Student: A phenylalanine stands out on a helical stretch of this site, flanked by small and polar residues. What are we working with?

Tutor: A bacterial phage tail collar domain-containing protein and a helical minibinder. Every structure here is modelled, and every effect on binding comes from calculation rather than experiment.

Student: Here is the target: MDGVYLGAVFLWAPSFAPRGYTFCNGQLLSIAQNDALFSLIGTTFGGDGQTTFALPNLIGRTPLGAGQGPGLSNYALGQTGGTETITLTGNNLAHHTHTVTAELQGAIPVATTDATESEPANNVVLGNGNFVQTNAPGSPTRPANLFVAKQDPEATLPVQMNGQVAVGSSGMNVPVQIMQPFAVLQYITPLYGIYPPRG

And the starting binder: SEILPEEELELRLEGFLDNKRDARRDIRRLRRQIKAAGGNDPDLLKKLERNKRRKKRNMELYHKLKRKRKRQRAAQ

This is the structural model for those sequences.
Amino acid sequence: MDGVYLGAVFLWAPSFAPRGYTFCNGQLLSIAQNDALFSLIGTTFGGDGQTTFALPNLIGRTPLGAGQGPGLSNYALGQTGGTETITLTGNNLAHHTHTVTAELQGAIPVATTDATESEPANNVVLGNGNFVQTNAPGSPTRPANLFVAKQDPEATLPVQMNGQVAVGSSGMNVPVQIMQPFAVLQYITPLYGIYPPRG
Amino acid sequence: SEILPEEELELRLEGFLDNKRDARRDIRRLRRQIKAAGGNDPDLLKKLERNKRRKKRNMELYHKLKRKRKRQRAAQ
Repeated sequence: MDGVYLGAVFLWAPSFAPRGYTFCNGQLLSIAQNDALFSLIGTTFGGDGQTTFALPNLIGRTPLGAGQGPGLSNYALGQTGGTETITLTGNNLAHHTHTVTAELQGAIPVATTDATESEPANNVVLGNGNFVQTNAPGSPTRPANLFVAKQDPEATLPVQMNGQVAVGSSGMNVPVQIMQPFAVLQYITPLYGIYPPRG
Repeated sequence: SEILPEEELELRLEGFLDNKRDARRDIRRLRRQIKAAGGNDPDLLKKLERNKRRKKRNMELYHKLKRKRKRQRAAQ
């Protein structure tokens, strides 16, 4: 008698299952050939309960104690859950803001002297508008002078600027890995052994 | 068909009976829950049927092993 209980699960480092054991990889077993083990675990981990039942599937999974600890959720035997990643979205982030500072100024350079030019050009600025009045009847119409031939403006006209600033999106909704550092071992369970009495 | 020690046979027989008694207790609890929920909760009905099968299967295993024990004793 080898002294191992049916229903026990062991950590195992080798790549092969020892004789009388199998890996816990969720495989189906025949009830007819494994009736003692079936009577212990039933269909808790799967199977049809007529001809087959399943072992636990611990591939890529960490075992968790069944029941409800103080201040913790309730976990049923055979339950599975969790994810290897999480995708963060706006609903998952802490409430936050982005500060935007913009300084916008507009100005039209002007001169404070009487205008001497009637035509816009690259080398003039606005000046005091004027027109030359003549008293001679029949005199041709003259354009008003609006521009000064001066390169250095002595004043500015402010420009009111209104608008909205759009802040571009950030983040890419890429999955974030949430797995802690781990080392992979095998889980094995005996197919033969002592039927555990209830305590 | 393997020869099992008498002590192991008795442990397995008692285990099957314990499981049948557990299933009977769960069936009674589920019937009360189904009545309280109005009689038609499909998840509770599924659990009830699973436990009826559990009870039946353990009794089948019990009788099968009891016949095996009788054959083993007769061969000795």

Where do they meet?

Tutor: The binder's second helix lies against that phenylalanine, F38. Its first helix runs past the target's S39 and reaches Y195 and R198 in a loop. Each variant is compared with the parent, the best design so far.

Student: What does F16→H do in the binder's first helix?

Tutor: It comes out behind in the prediction. F16 rests against the target's S39, whereas the histidine variant has no reliable placement. A smaller, more polar ring may cover this surface less well.

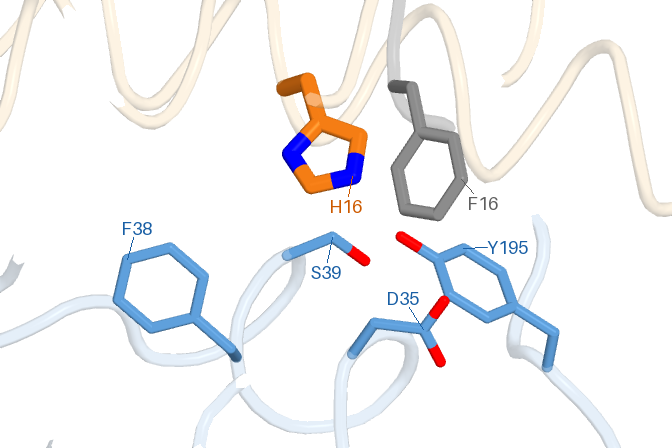
The F16→H swap near target D35, F38, S39 and Y195, with the old side chain gray, the new one orange and target residues blue. Dashes in these pictures mark polar contacts in a single prediction; the text counts only contacts that most of the models share.

Student: And D18→Q, on the same helix?

Tutor: Predicted affinity hardly moves. D18 forms a salt bridge with the target's R198, which neutral glutamine cannot do. But the variant's position is uncertain, so this is weak evidence that the charge is dispensable.

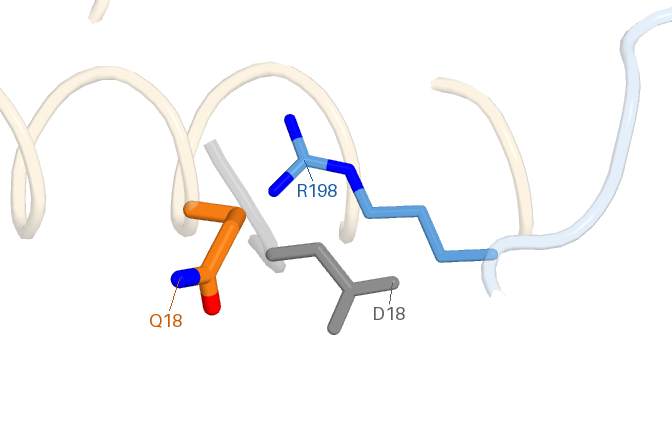
The D18→Q swap beside target R198.

Student: What about E8→P, nearer the start of that helix?

Tutor: The calculation disfavors it. E8 hydrogen-bonds to the backbone of target Y195. Proline cannot make that side-chain bond and may distort the helix, though no dependable arrangement emerges to confirm this.

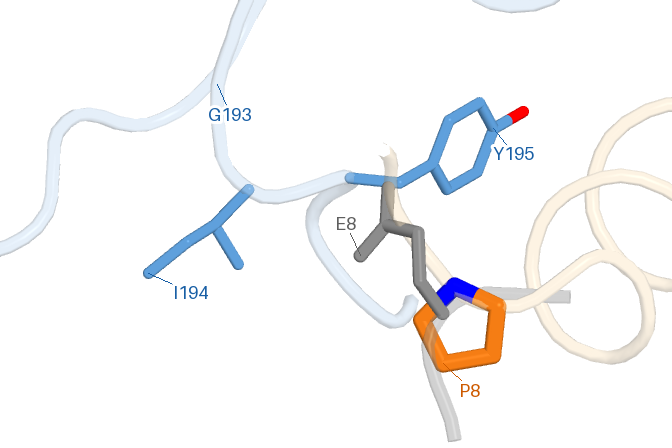
The E8→P swap with target G193, I194 and Y195.

Student: How does N19→S fare?

Tutor: Predicted affinity rises sharply, and this becomes the parent. N19 hydrogen-bonds to target R198 and the backbone of S39. Serine gives up R198, keeps the backbone bond and nestles against S39. Elsewhere, binder R57 gains target I31, while E8 loses its bond to Y195. A snugger fit at S39 may be the reason for the gain.

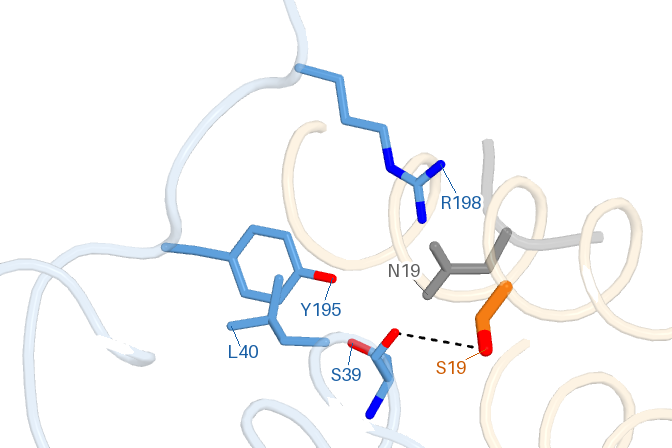
The N19→S swap among target S39, L40, Y195 and R198.

Student: What if serine goes in through R12→S?

Tutor: That variant is predicted to bind worse. R12 lies against target A36 and Y195. Serine keeps Y195 and hydrogen-bonds to its backbone, but loses A36, and the binder shifts. It picks up target I194 and P197, while F16 leaves D35 and S39 and the D18 salt bridge breaks. Arginine's reach probably helps keep the helix seated.

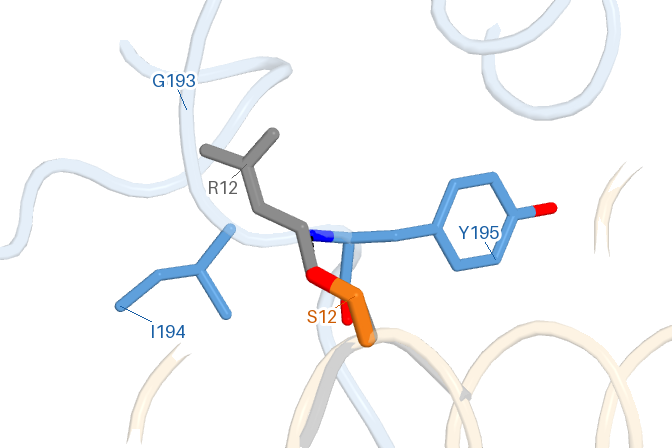
The R12→S swap near target G193, I194 and Y195, with the old binder laid onto the new pose.

Student: And G15→M, in the middle of the first helix?

Tutor: It falls far behind in the prediction. G15 only grazes target S39 and Y195, and with methionine the binder has no trustworthy placement. The likely explanation is that the helix passes too close to the target here to accommodate a long side chain.

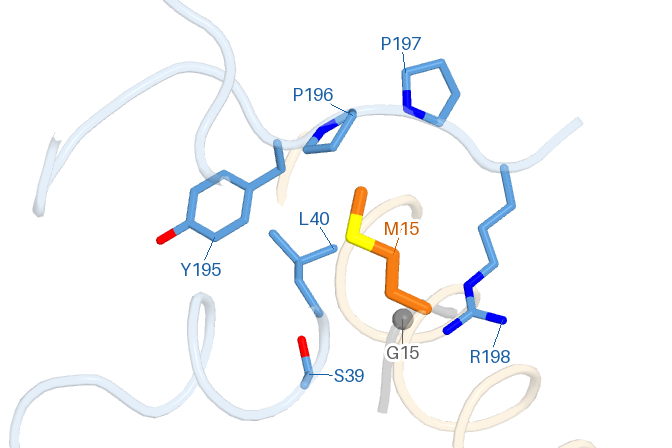
The G15→M swap amid target S39, L40, Y195, P196, P197 and R198.

Student: On the second helix, what comes of R53→E?

Tutor: Predicted affinity falls. R53 touches target G49, and glutamate touches both G49 and Q50, so extra contact is not enough. The target's D48 is close by and may repel the new negative charge.

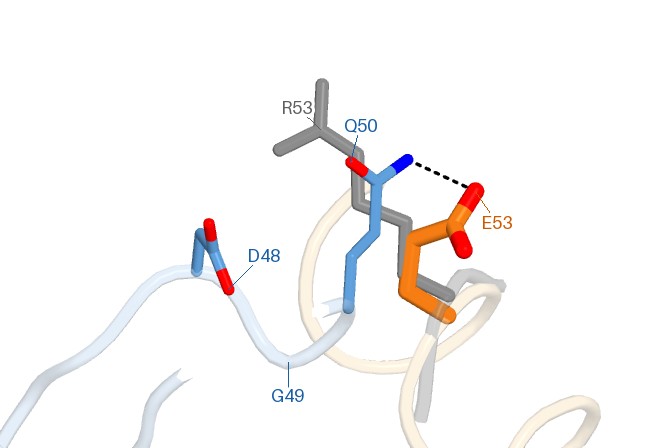
The R53→E swap beside target D48, G49 and Q50.

Student: What happens with F16→L?

Tutor: The calculation disfavors it. In this parent, F16 covers target D35 and S39, but leucine reaches only S39. Binder S19 also loses its packing against S39, and R57 its packing against Q50. Taken with histidine, this suggests the position needs a broad, nonpolar ring.

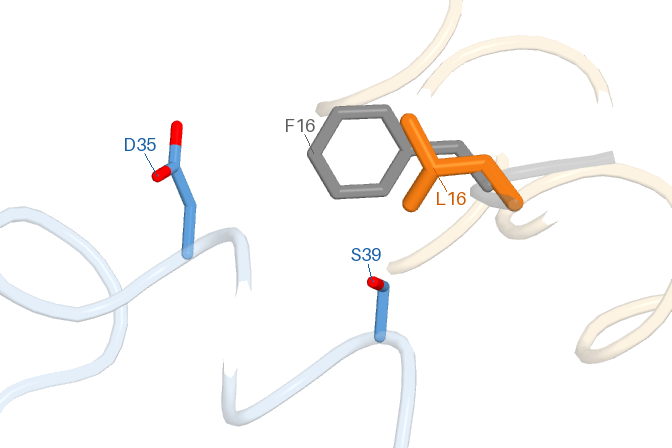
The F16→L swap with target D35 and S39.

Student: And R53→K?

Tutor: It comes out ahead in the prediction and is carried forward. Arginine leans on target G49, while lysine merely brushes D48, G49 and Q50, so the contacts don't explain the gain. Keeping a positive charge near D48 does fit the contrast with glutamate.

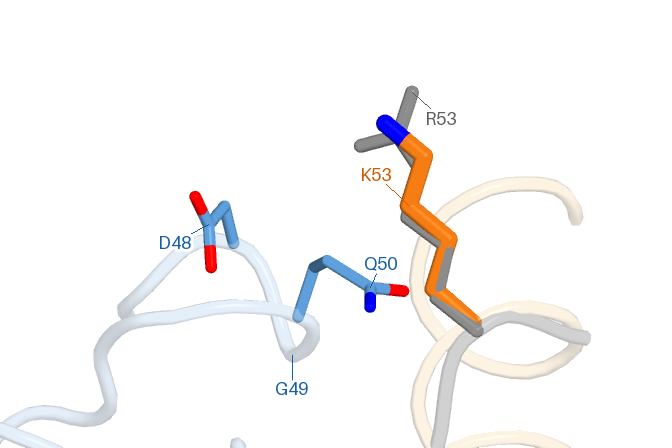
The R53→K swap near target D48, G49 and Q50.

Student: What about its neighbor, with R54→L?

Tutor: Predicted affinity drops steeply. R54 stretches across target F38 and G42, and leucine retains only F38. Although binder L61 gains I31, S19 loses its packing on S39, R50 leaves T43 and R57 leaves I31. Arginine's length seems to matter for spanning from the ring to the adjoining loop.

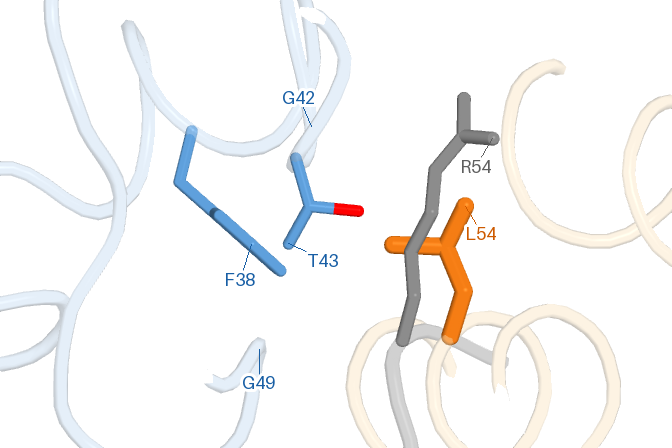
The R54→L swap among target F38, G42, T43 and G49.

Student: A turn further along, how does N58→V do?

Tutor: It is favored by the calculation, making it the new parent. Asparagine sits against target F38, whereas valine sits against S39, and binder F16 now also reaches A36 and Y195. A compact nonpolar side chain may let both helices settle more closely around S39.

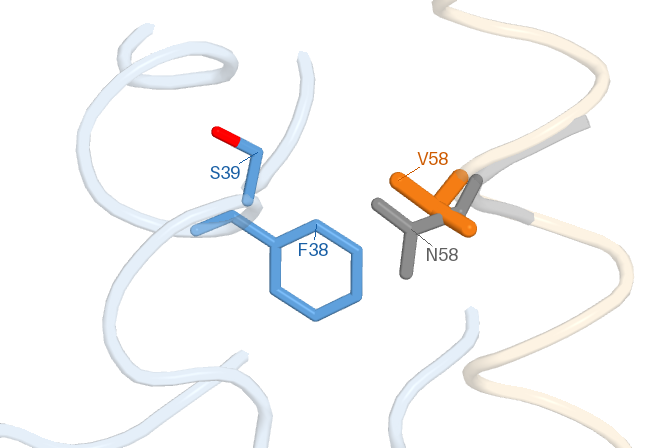
The N58→V swap beside target F38 and S39.

Student: And valine by way of L61→V?

Tutor: This is predicted to bind much worse. L61 contacts target D35 and F38, but the shorter valine keeps only D35. Binder V58 switches from S39 to F38, which evidently doesn't compensate. Leucine's extra carbon probably supplies the reach needed to cover the ring.

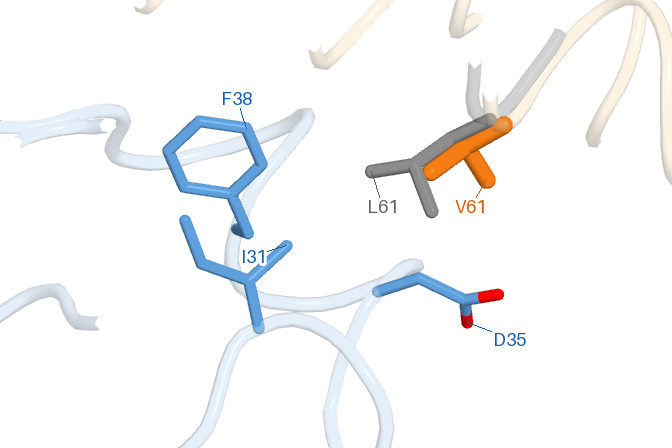
The L61→V swap with target I31, D35 and F38.

Student: What does N51→Y do, earlier in that helix?

Tutor: The calculation strongly disfavors it. N51 makes only glancing contact with target T43, and tyrosine finds no stable partner on the target. The backbone of binder K53 gains a hydrogen bond to Q50, but R50 loses T43, and F16 loses A36 and Y195. The bulky ring may unsettle the surrounding fit.

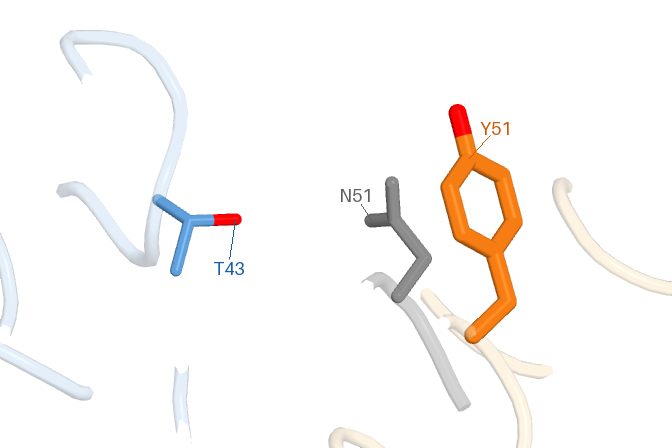
The N51→Y swap near target T43.

Student: Returning to the first helix, what about S19→Q?

Tutor: The prediction is about level, and serine stays. Glutamine keeps serine's contacts with target S39, adds hydrogen bonds to the backbones of L40 and G42, and lies against G42. The binder shifts, with E8 and L11 gaining Y195 and K53 gaining Q50, while F16 loses A36 and Y195 and D18 no longer packs against R198. These changes appear to cancel, so small size alone cannot account for serine's earlier advantage.

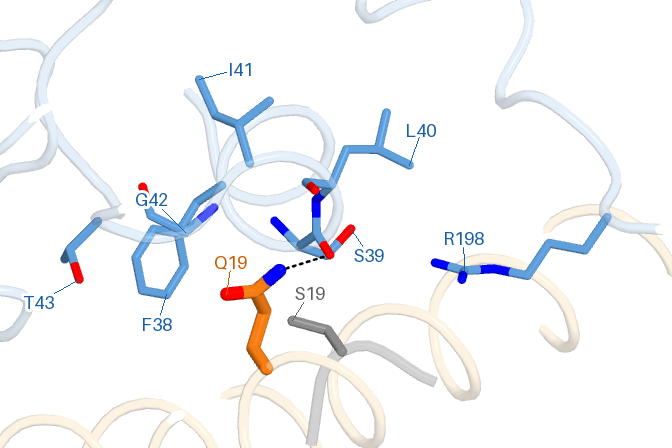
The S19→Q swap along target F38, S39, L40, G42 and T43, with R198 also drawn.

Student: How does E8→L turn out?

Tutor: It comes out far behind in the prediction. In this parent, E8 just skims target G193 and Y195, and leucine makes no lasting contact. Binder L11 gains Y195 and V58 trades S39 for F38, while F16 loses A36 and Y195. Like proline, leucine removes a charged group, which may matter, but such faint direct contacts don't explain so large a loss.

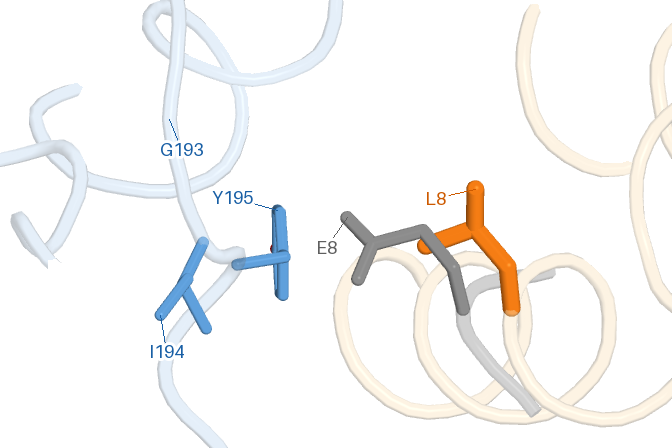
The E8→L swap with target G193, I194 and Y195.

Student: And D18→E?

Tutor: Predicted affinity is essentially unchanged, so the parent stands. Both acids lie against target R198 and form a salt bridge with it. That flexible arginine can presumably accommodate either length.

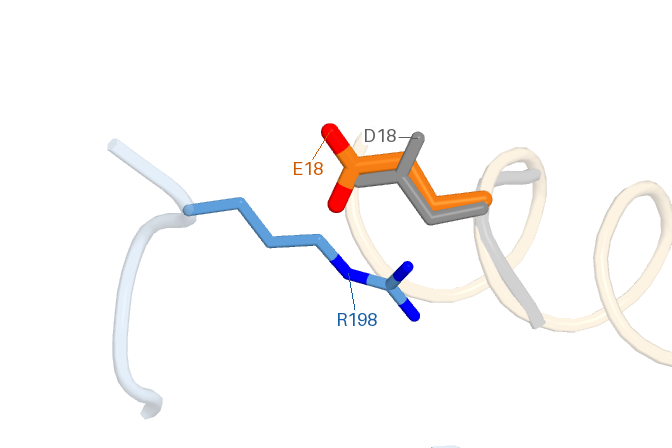
The D18→E swap beside target R198.

Student: Which design is best overall?

Tutor: The one carrying N19→S, R53→K and N58→V. It is predicted to bind far better than the start, and its interface is modelled with confidence.

Its sequence is: SEILPEEELELRLEGFLDSKRDARRDIRRLRRQIKAAGGNDPDLLKKLERNKKRKKRVMELYHKLKRKRKRQRAAQ

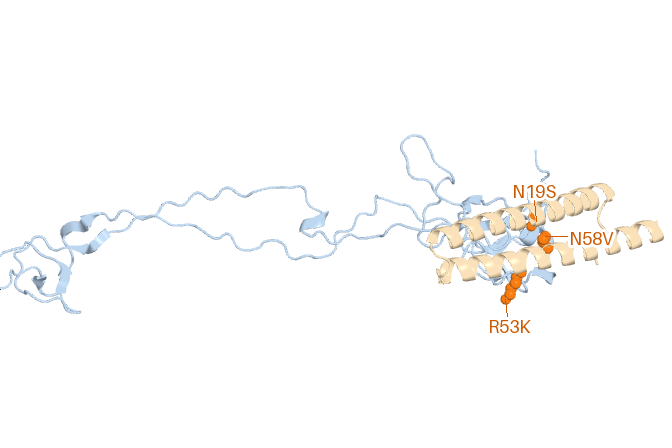
The final complex, with the target pale blue, the binder pale orange and side chains that differ from the start as orange spheres.

Student: So what does this target want from a binder?

Tutor: The predictions favor close coverage of its F38 and S39. Around F38, that means binder side chains with reach: R54, L61 and R57, which also hydrogen-bonds to the target's Q50 backbone. Around S39, they favor a broad aromatic ring at binder position 16, a compact nonpolar valine at 58, and serine or glutamine at 19 to bond with the target's backbone.

At the edges, they favor a long R12 against target Y195, glutamate kept at binder position 8, and lysine at 53 near target D48. Binder D18 and D22 pair with target R198, although the need for a charge at 18 remains unsettled.

The calculations argue against bulk at binder positions 15 and 51, an acid at 53, proline or leucine at 8, and shorter side chains at 12, 16, 54 or 61. They also suggest that an added contact is worth little if it disturbs the fit around the target's F38 and S39.